# Fitting a helical minibinder to a VapC toxin

The site on this Sphingomonadales VapC toxin, from a type II toxin-antitoxin system, posed a mixed chemical problem. A binder had to cover leucines, isoleucines and aromatic rings while accommodating the arginines, histidines and glutamate around them.

Target sequence: MILADSSLWIDHFRKPVPGLLERIESGEIVCHPFVVGELAAGSLHPHHRIILLLRSLRSLNQVSNTDFFDFLEVEELNGRGLGFVDIHLLASIAKTPPAKLWTGDRRLREQAERLGLSFTPD

Starting 65-residue binder: MSLEEIVEEFKDVEDYDEFFDKAEEKLRKLFKGSEDYEQRLVRALIFLYALWLARKKKKKKKKKQ

Folding the sequences together gives this model.
Amino acid sequence: MILADSSLWIDHFRKPVPGLLERIESGEIVCHPFVVGELAAGSLHPHHRIILLLRSLRSLNQVSNTDFFDFLEVEELNGRGLGFVDIHLLASIAKTPPAKLWTGDRRLREQAERLGLSFTPD
Amino acid sequence: MSLEEIVEEFKDVEDYDEFFDKAEEKLRKLFKGSEDYEQRLVRALIFLYALWLARKKKKKKKKKQ
């Protein structure tokens, strides 16, 4: 299971990301409610048909507010350049072994690597 | 028949809704009776859209040259 974050989906729709199409076809790519939310709210948009498809894709569960704050504290993720959604994605992945994060954002990838939660394509 | 071959059938489609309607119709016929049919359909539509969008952008660049 590989969760592609919003930055990777944006990159992909601008210019296909190497290896993403193959992993979509094989069923390795999963989504997340907050990834879909960011894409729906962002400038990538706005075709509602692609948003509906992403909402229908197999998805990780978001964590509760309690689990989010516990994860933020335990993993010391404050002050590292990560946003609310970034930390939610990491928390969801950490609760769903063997899920890994595929991101184009350097700061997010660094923390995912530190936590052993990063997917790096060949 | 690969999705890359299928996208050629939509090379002249410019409207987004027309693309999705035609692509869905085609893929539902191709995947009828497949295991995990609904997820396979969703994945193939996302795949095909990305290919179609990339080709659409290439056409715009050529026209501006």

The binder's third helix lay along the hydrophobic surface, and its second helix faced target H47 and R49. Nothing was measured in a laboratory: all structures and effects on binding were computed. Each mutant was compared with the parent, meaning the best design so far. Replacements are always in the binder, and target residues are labelled as such.

## F20L + Y49D

F20L + Y49D was predicted to impair binding severely, leaving no reliable pose. In the parent, F20 lay against target H47, R49, I50 and L53, and Y49 against target F13 and I50. Shrinking one ring and trading the other for a charge probably suited this greasy patch poorly.

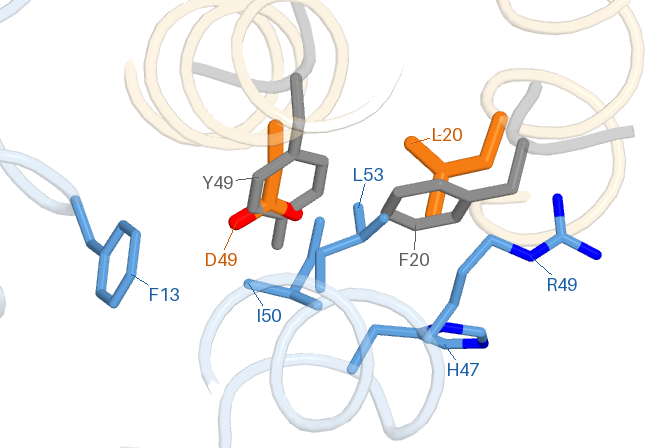
F20L + Y49D near target F13, R49, I50 and L53, with old side chains gray, new ones orange and target residues blue. The close-ups each come from a single predicted structure, whose polar contacts are dashed; the text counts only contacts that most of the models share.

## Q39N + R43L

This pair was predicted to impair binding. The shorter N39 kept a hydrogen bond to the backbone of target R58 but lost the one to S56. L43 reached target W9, I29 and L57, but gave up arginine's bond to the target I24 backbone, and the pose shifted. Extra hydrophobic contact apparently did not compensate.

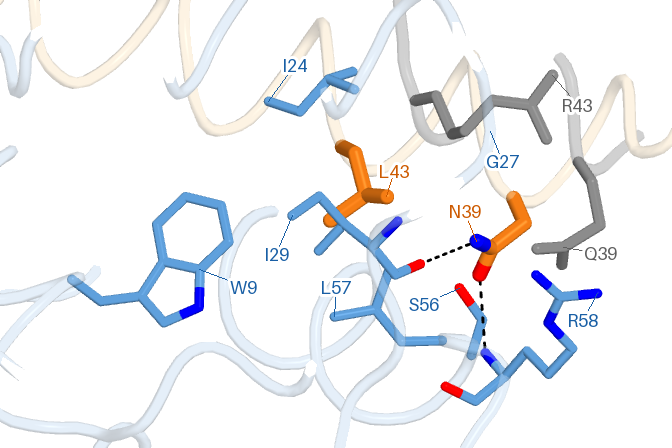
Q39N + R43L with target W9, I24, S56 and R58.

## V42L + R43Q + K57Y

A large predicted loss of binding followed V42L + R43Q + K57Y. V42 had nestled against target L53, S56 and L57, while R43 and K57 bonded to the target backbone at I24 and F13. With no credible complex to inspect, the cause remained open.

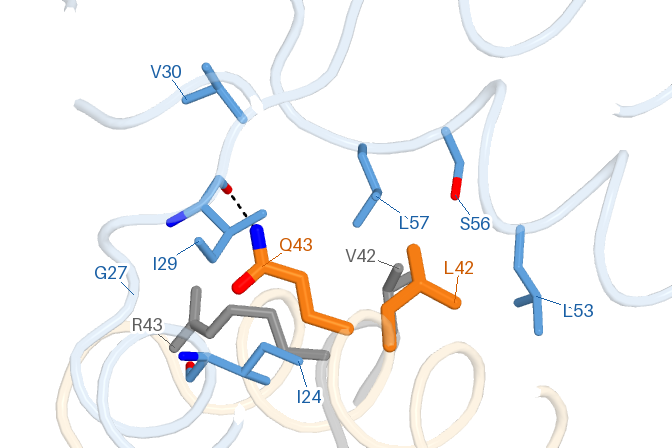
V42L and R43Q beside target I24, L53, S56 and L57.

## Q39E + R43N + Y49N

These replacements were predicted to impair binding greatly, and the mutant found no dependable placement. Glutamate cannot donate hydrogen bonds as Q39's amide can, and asparagine has neither R43's reach nor Y49's ring, so several supports may have gone together.

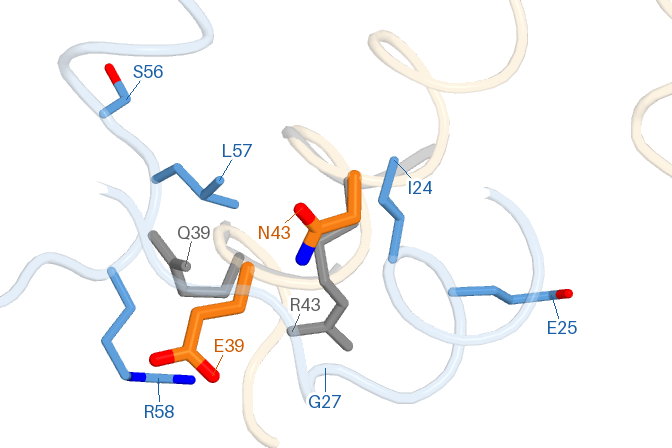
Q39E and R43N overlaid on the parent's pose, near target I24, S56 and R58.

## D17K + F47W

Predicted binding fell sharply with D17K + F47W, and the pose became uncertain. D17 had hydrogen-bonded to target H47, and F47 had rested on target L21 and E25. Lysine may have been repelled by nearby target R49, or tryptophan may have been too bulky.

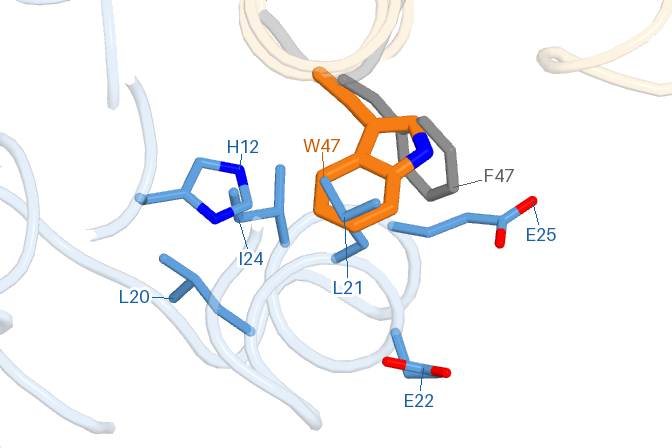
F47W overlaid on the parent's pose, near target L21, I24 and E25.

## F20W + A54D

F20W + A54D was also predicted to impair binding heavily, with no trustworthy pose. It enlarged the ring facing target I50 and L53 and put a charge where alanine had touched target P16. Either could have been costly.

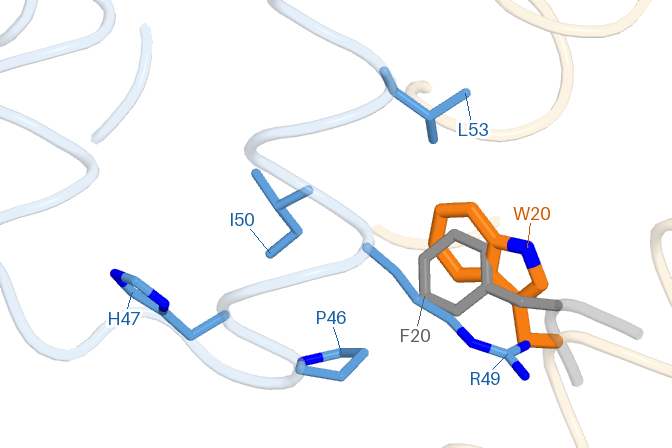
F20W beside target H47, R49, I50 and L53.

## F20Y + D36E + L45Y

The prediction here was severely impaired binding, without a settled complex. F20 and L45 had both contacted target L53, where a pair of tyrosines may have been too large or polar. D36E kept the charge that had paired with target R58, on a longer arm.

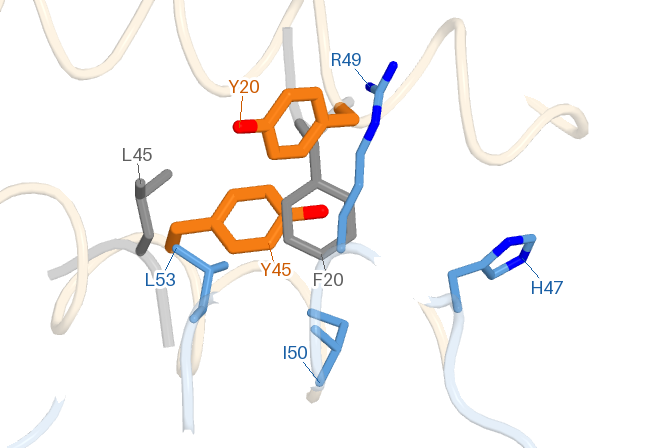
F20Y and L45Y near target R49, I50 and L53.

## D21P + A54R + K57R

This mutant was predicted to impair binding drastically and could not be placed with confidence. Proline removed D21's salt bridge to target R49 and probably distorted the second helix. The new arginines also sat near positively charged target R14 and K15.

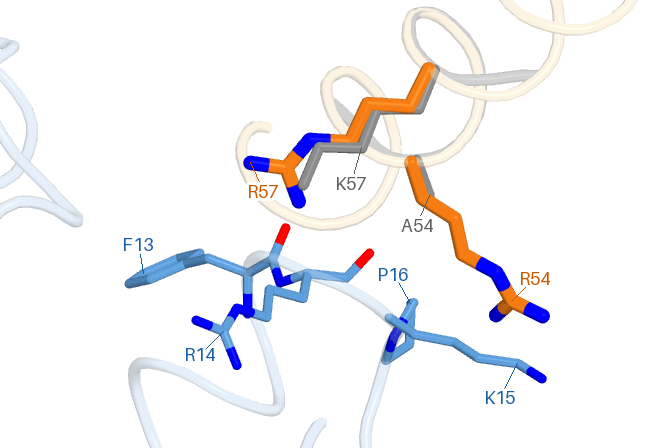
A54R and K57R overlaid on the parent's pose, near target F13, R14, K15 and P16.

## F47I + A54Q

F47I + A54Q was predicted to improve binding greatly and became the parent. I47 kept phenylalanine's contacts with target L21 and E25 and added I24, suggesting that a compact, branched side chain fitted better. Q54 touched target P16, as alanine had. Farther off, Y16 gained a hydrogen bond to the target H47 backbone. Neither replacement was tested alone.

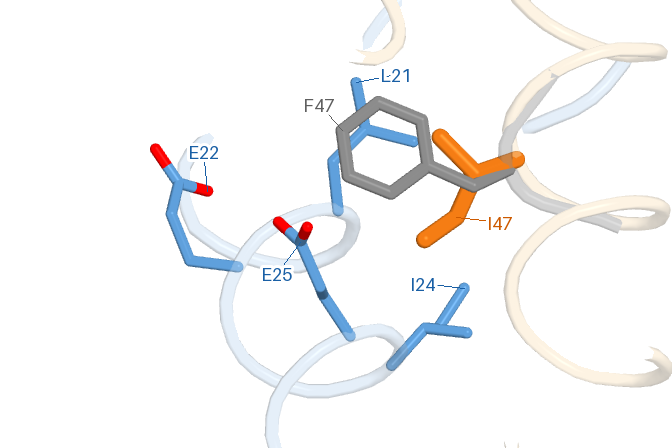
F47I among target L21, E22, I24 and E25.

## Y16N + D36E + R43L

Against the new parent, this trio was predicted to impair binding severely, and no reliable pose emerged. Y16 had bonded to the target backbone at H47, R49 and I50, and R43 at I24 and E25. Disturbing both regions plausibly mattered more than changing D36, which had only grazed target R58.

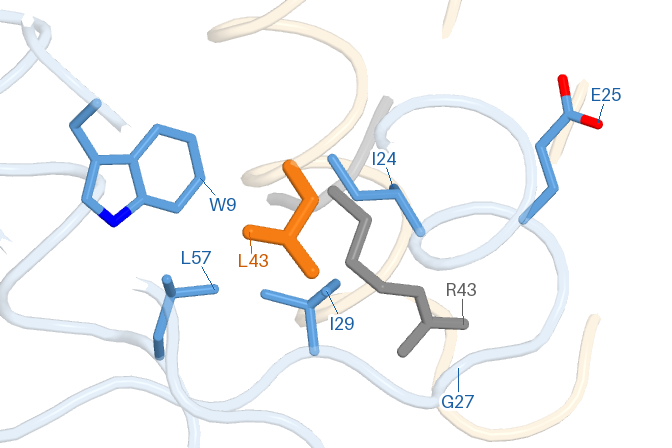
R43L near target W9, I24, E25 and L57.

## L3F + A50T + K56Q

These replacements were predicted to improve binding, and all were carried forward. A50 had lain against target H12 and F13; T50 hydrogen-bonded to H12 and touched P16 and L21. Threonine's hydroxyl and methyl seemed well matched to that partly polar spot. F3 also settled onto target E25, which leucine had only brushed, so credit could not be divided. Position 56 made no lasting contact before or after.

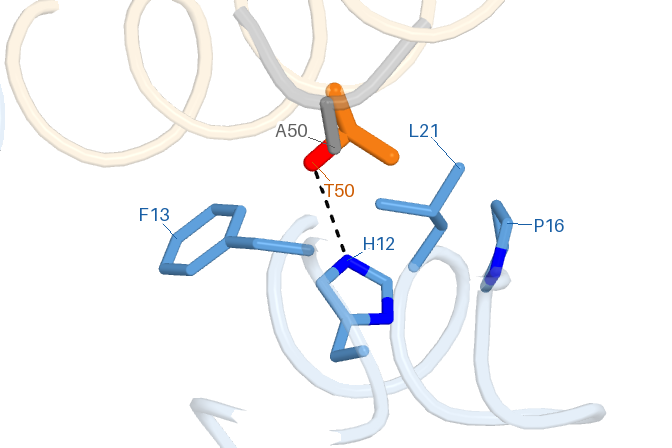
A50T with target H12, F13, P16 and L21.

## I47D + L51P

I47D + L51P was predicted to impair binding greatly. D47 retained target L21 but lost I24 and E25, as might be expected of an acid placed by hydrophobic residues and a glutamate. L51 had hardly met the target, but proline there probably strained the third helix.

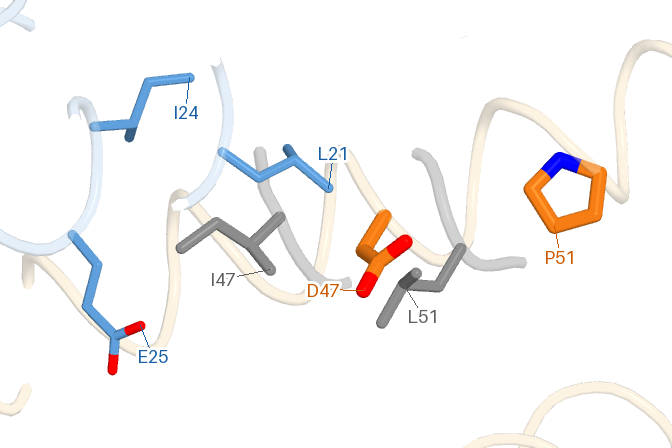
I47D + L51P near target L21, I24 and E25.

## Y16V + L45G + K57R

Predicted binding was essentially unchanged by Y16V + L45G + K57R, so the parent stayed. V16 lost tyrosine's backbone hydrogen bonds, and G45 nearly lost touch with target L53. R57 kept its bonds to the target F13 and R14 backbone and added packing on R14, while F20 and I46 gained contact with target I50. Either the losses were cheap or the gains offset them.

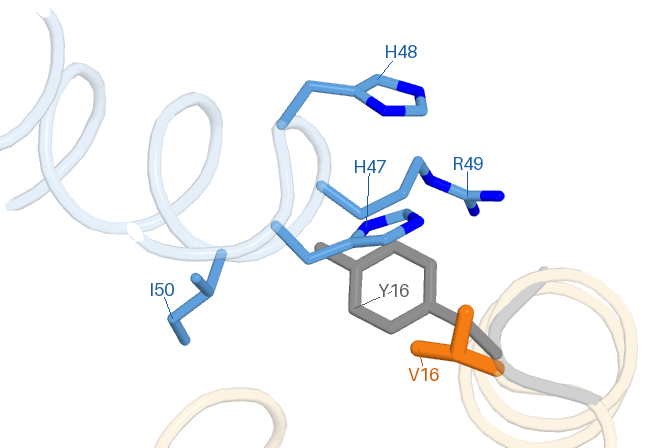
Y16V beside target H47, H48, R49 and I50.

## F20W + E24D + L51R

This combination was predicted to impair binding. W20 touched target R49 and L53 just as phenylalanine had, and R51 leaned on target L21. However, the shorter D24 lost glutamate's salt bridge to target R49, suggesting that reach mattered as well as charge. Y16 also lost some backbone bonding.

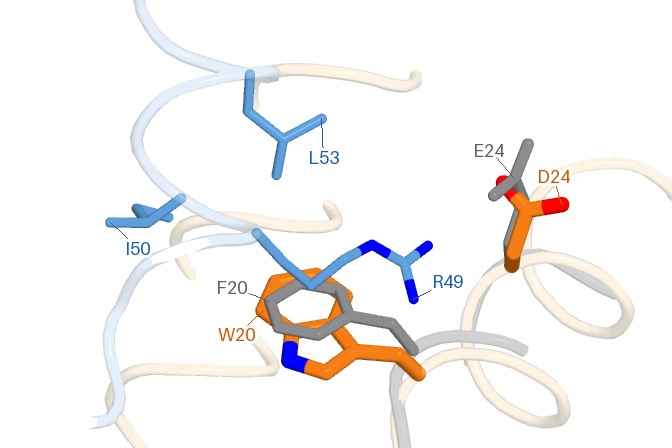
F20W and E24D with target R49, I50 and L53.

## D17N + L45M

D17N + L45M left predicted binding about the same and was not kept. N17 gave up a salt bridge to target R49, perhaps tolerably because D21 and E24 remained. M45 took over leucine's contact with target L53.

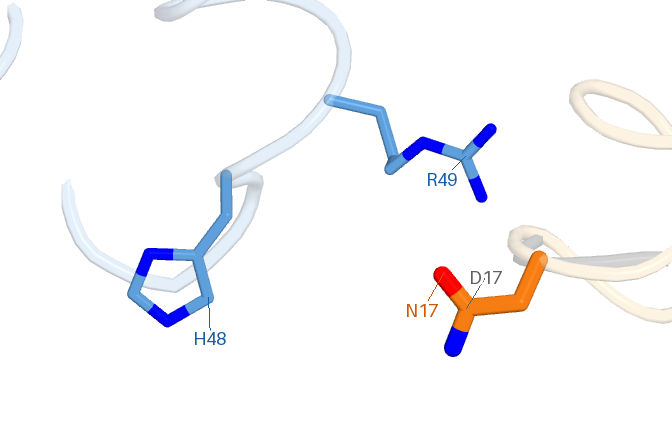
D17N near target H48 and R49.

## E24N + R43L

Binding was predicted to be impaired by E24N + R43L. N24 no longer engaged target R49. L43 still touched target I24 but could not bond to its backbone, and Q39 lost its bonds to target S56 and R58. Removing the like-charge pairing of R43 with target R58 brought no net benefit.

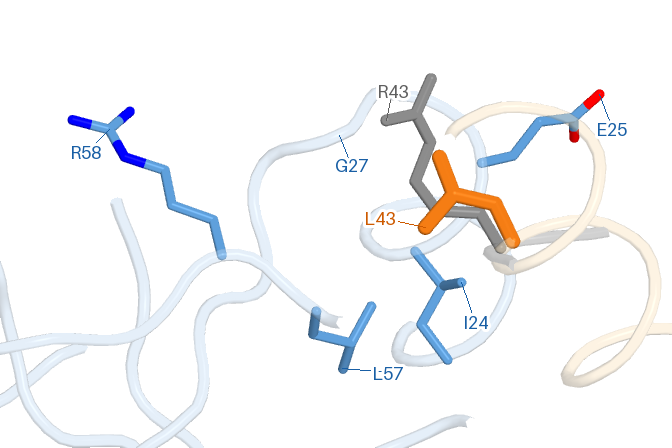
R43L with target I24, G27, L57 and R58.

## D17S + F20V

D17S + F20V was predicted to impair binding. S17 lost the salt bridge to target R49, and V20 fell short of target L53. Since the D17N mutant had tolerated losing that bridge, the missing ring was the likelier cause.

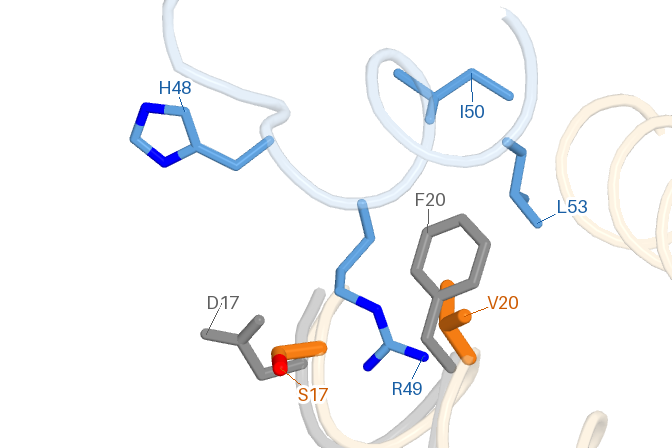
D17S + F20V near target R49, I50 and L53.

## Y16M + F20L + Q39E

These changes, too, were predicted to impair binding. M16 touched only target H47, and L20 lost target L53. E39 left the target altogether despite the nearby positive R58, suggesting that glutamine's backbone bonding suited this position better than a charge. E24's salt bridge also disappeared.

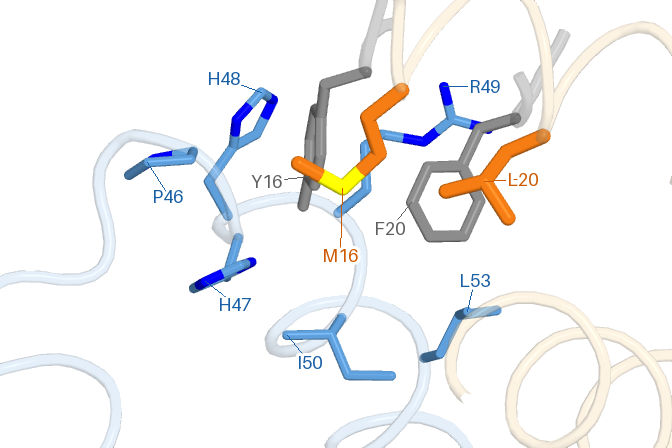
Y16M and F20L beside target H47, R49, I50 and L53.

## E24A + I46V + T50I

E24A + I46V + T50I was predicted to impair binding severely. Alanine removed the salt bridge to target R49. V46 kept target W9 but exchanged L53 and L57 for I50 and L54. Isoleucine at binder position 50 could not hydrogen-bond to target H12, and binder Y49 and L53 both slipped off target F13. The damage seemed spread across the interface.

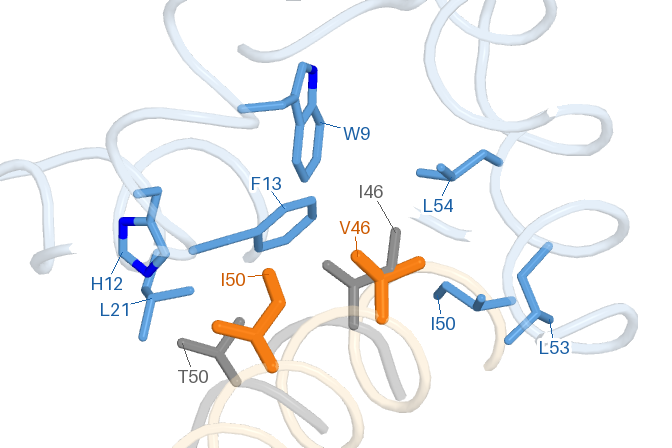
I46V and T50I among target W9, H12, F13, L21 and L53.

## What the target wants from a binder

The best design carried L3F + F47I + A50T + A54Q + K56Q. It had a confidently modelled interface and was predicted to bind far better than the start.

Final sequence: MSFEEIVEEFKDVEDYDEFFDKAEEKLRKLFKGSEDYEQRLVRALIILYTLWLQRQKKKKKKKKQ

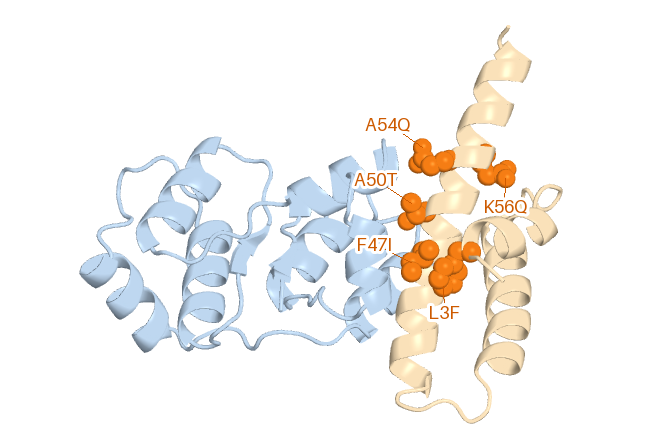
The final complex, with the target pale blue, the binder pale orange and side chains changed from the start as orange spheres.

Because replacements always came in groups, single-position preferences remained inferences. The predictions favored a hydrophobic face on the third helix: V42 and I46 against target L53 and L57, a compact branched residue at 47 against target L21 and I24, and Y49 over target F13. A small hydrogen-bonding side chain at 50 suited target H12.

Around that core, they favored long hydrogen-bond donors at 39, 43 and 57 to reach the target backbone. On the second helix, they favored phenylalanine at 20 and acids facing target R49, especially the full-length glutamate at 24. Positions 16, 17 and 45 tolerated some change.

The predictions argued against prolines within the helices, acids on the hydrophobic face, resizing F20, and trading polar anchors such as R43 or T50 for purely hydrophobic side chains.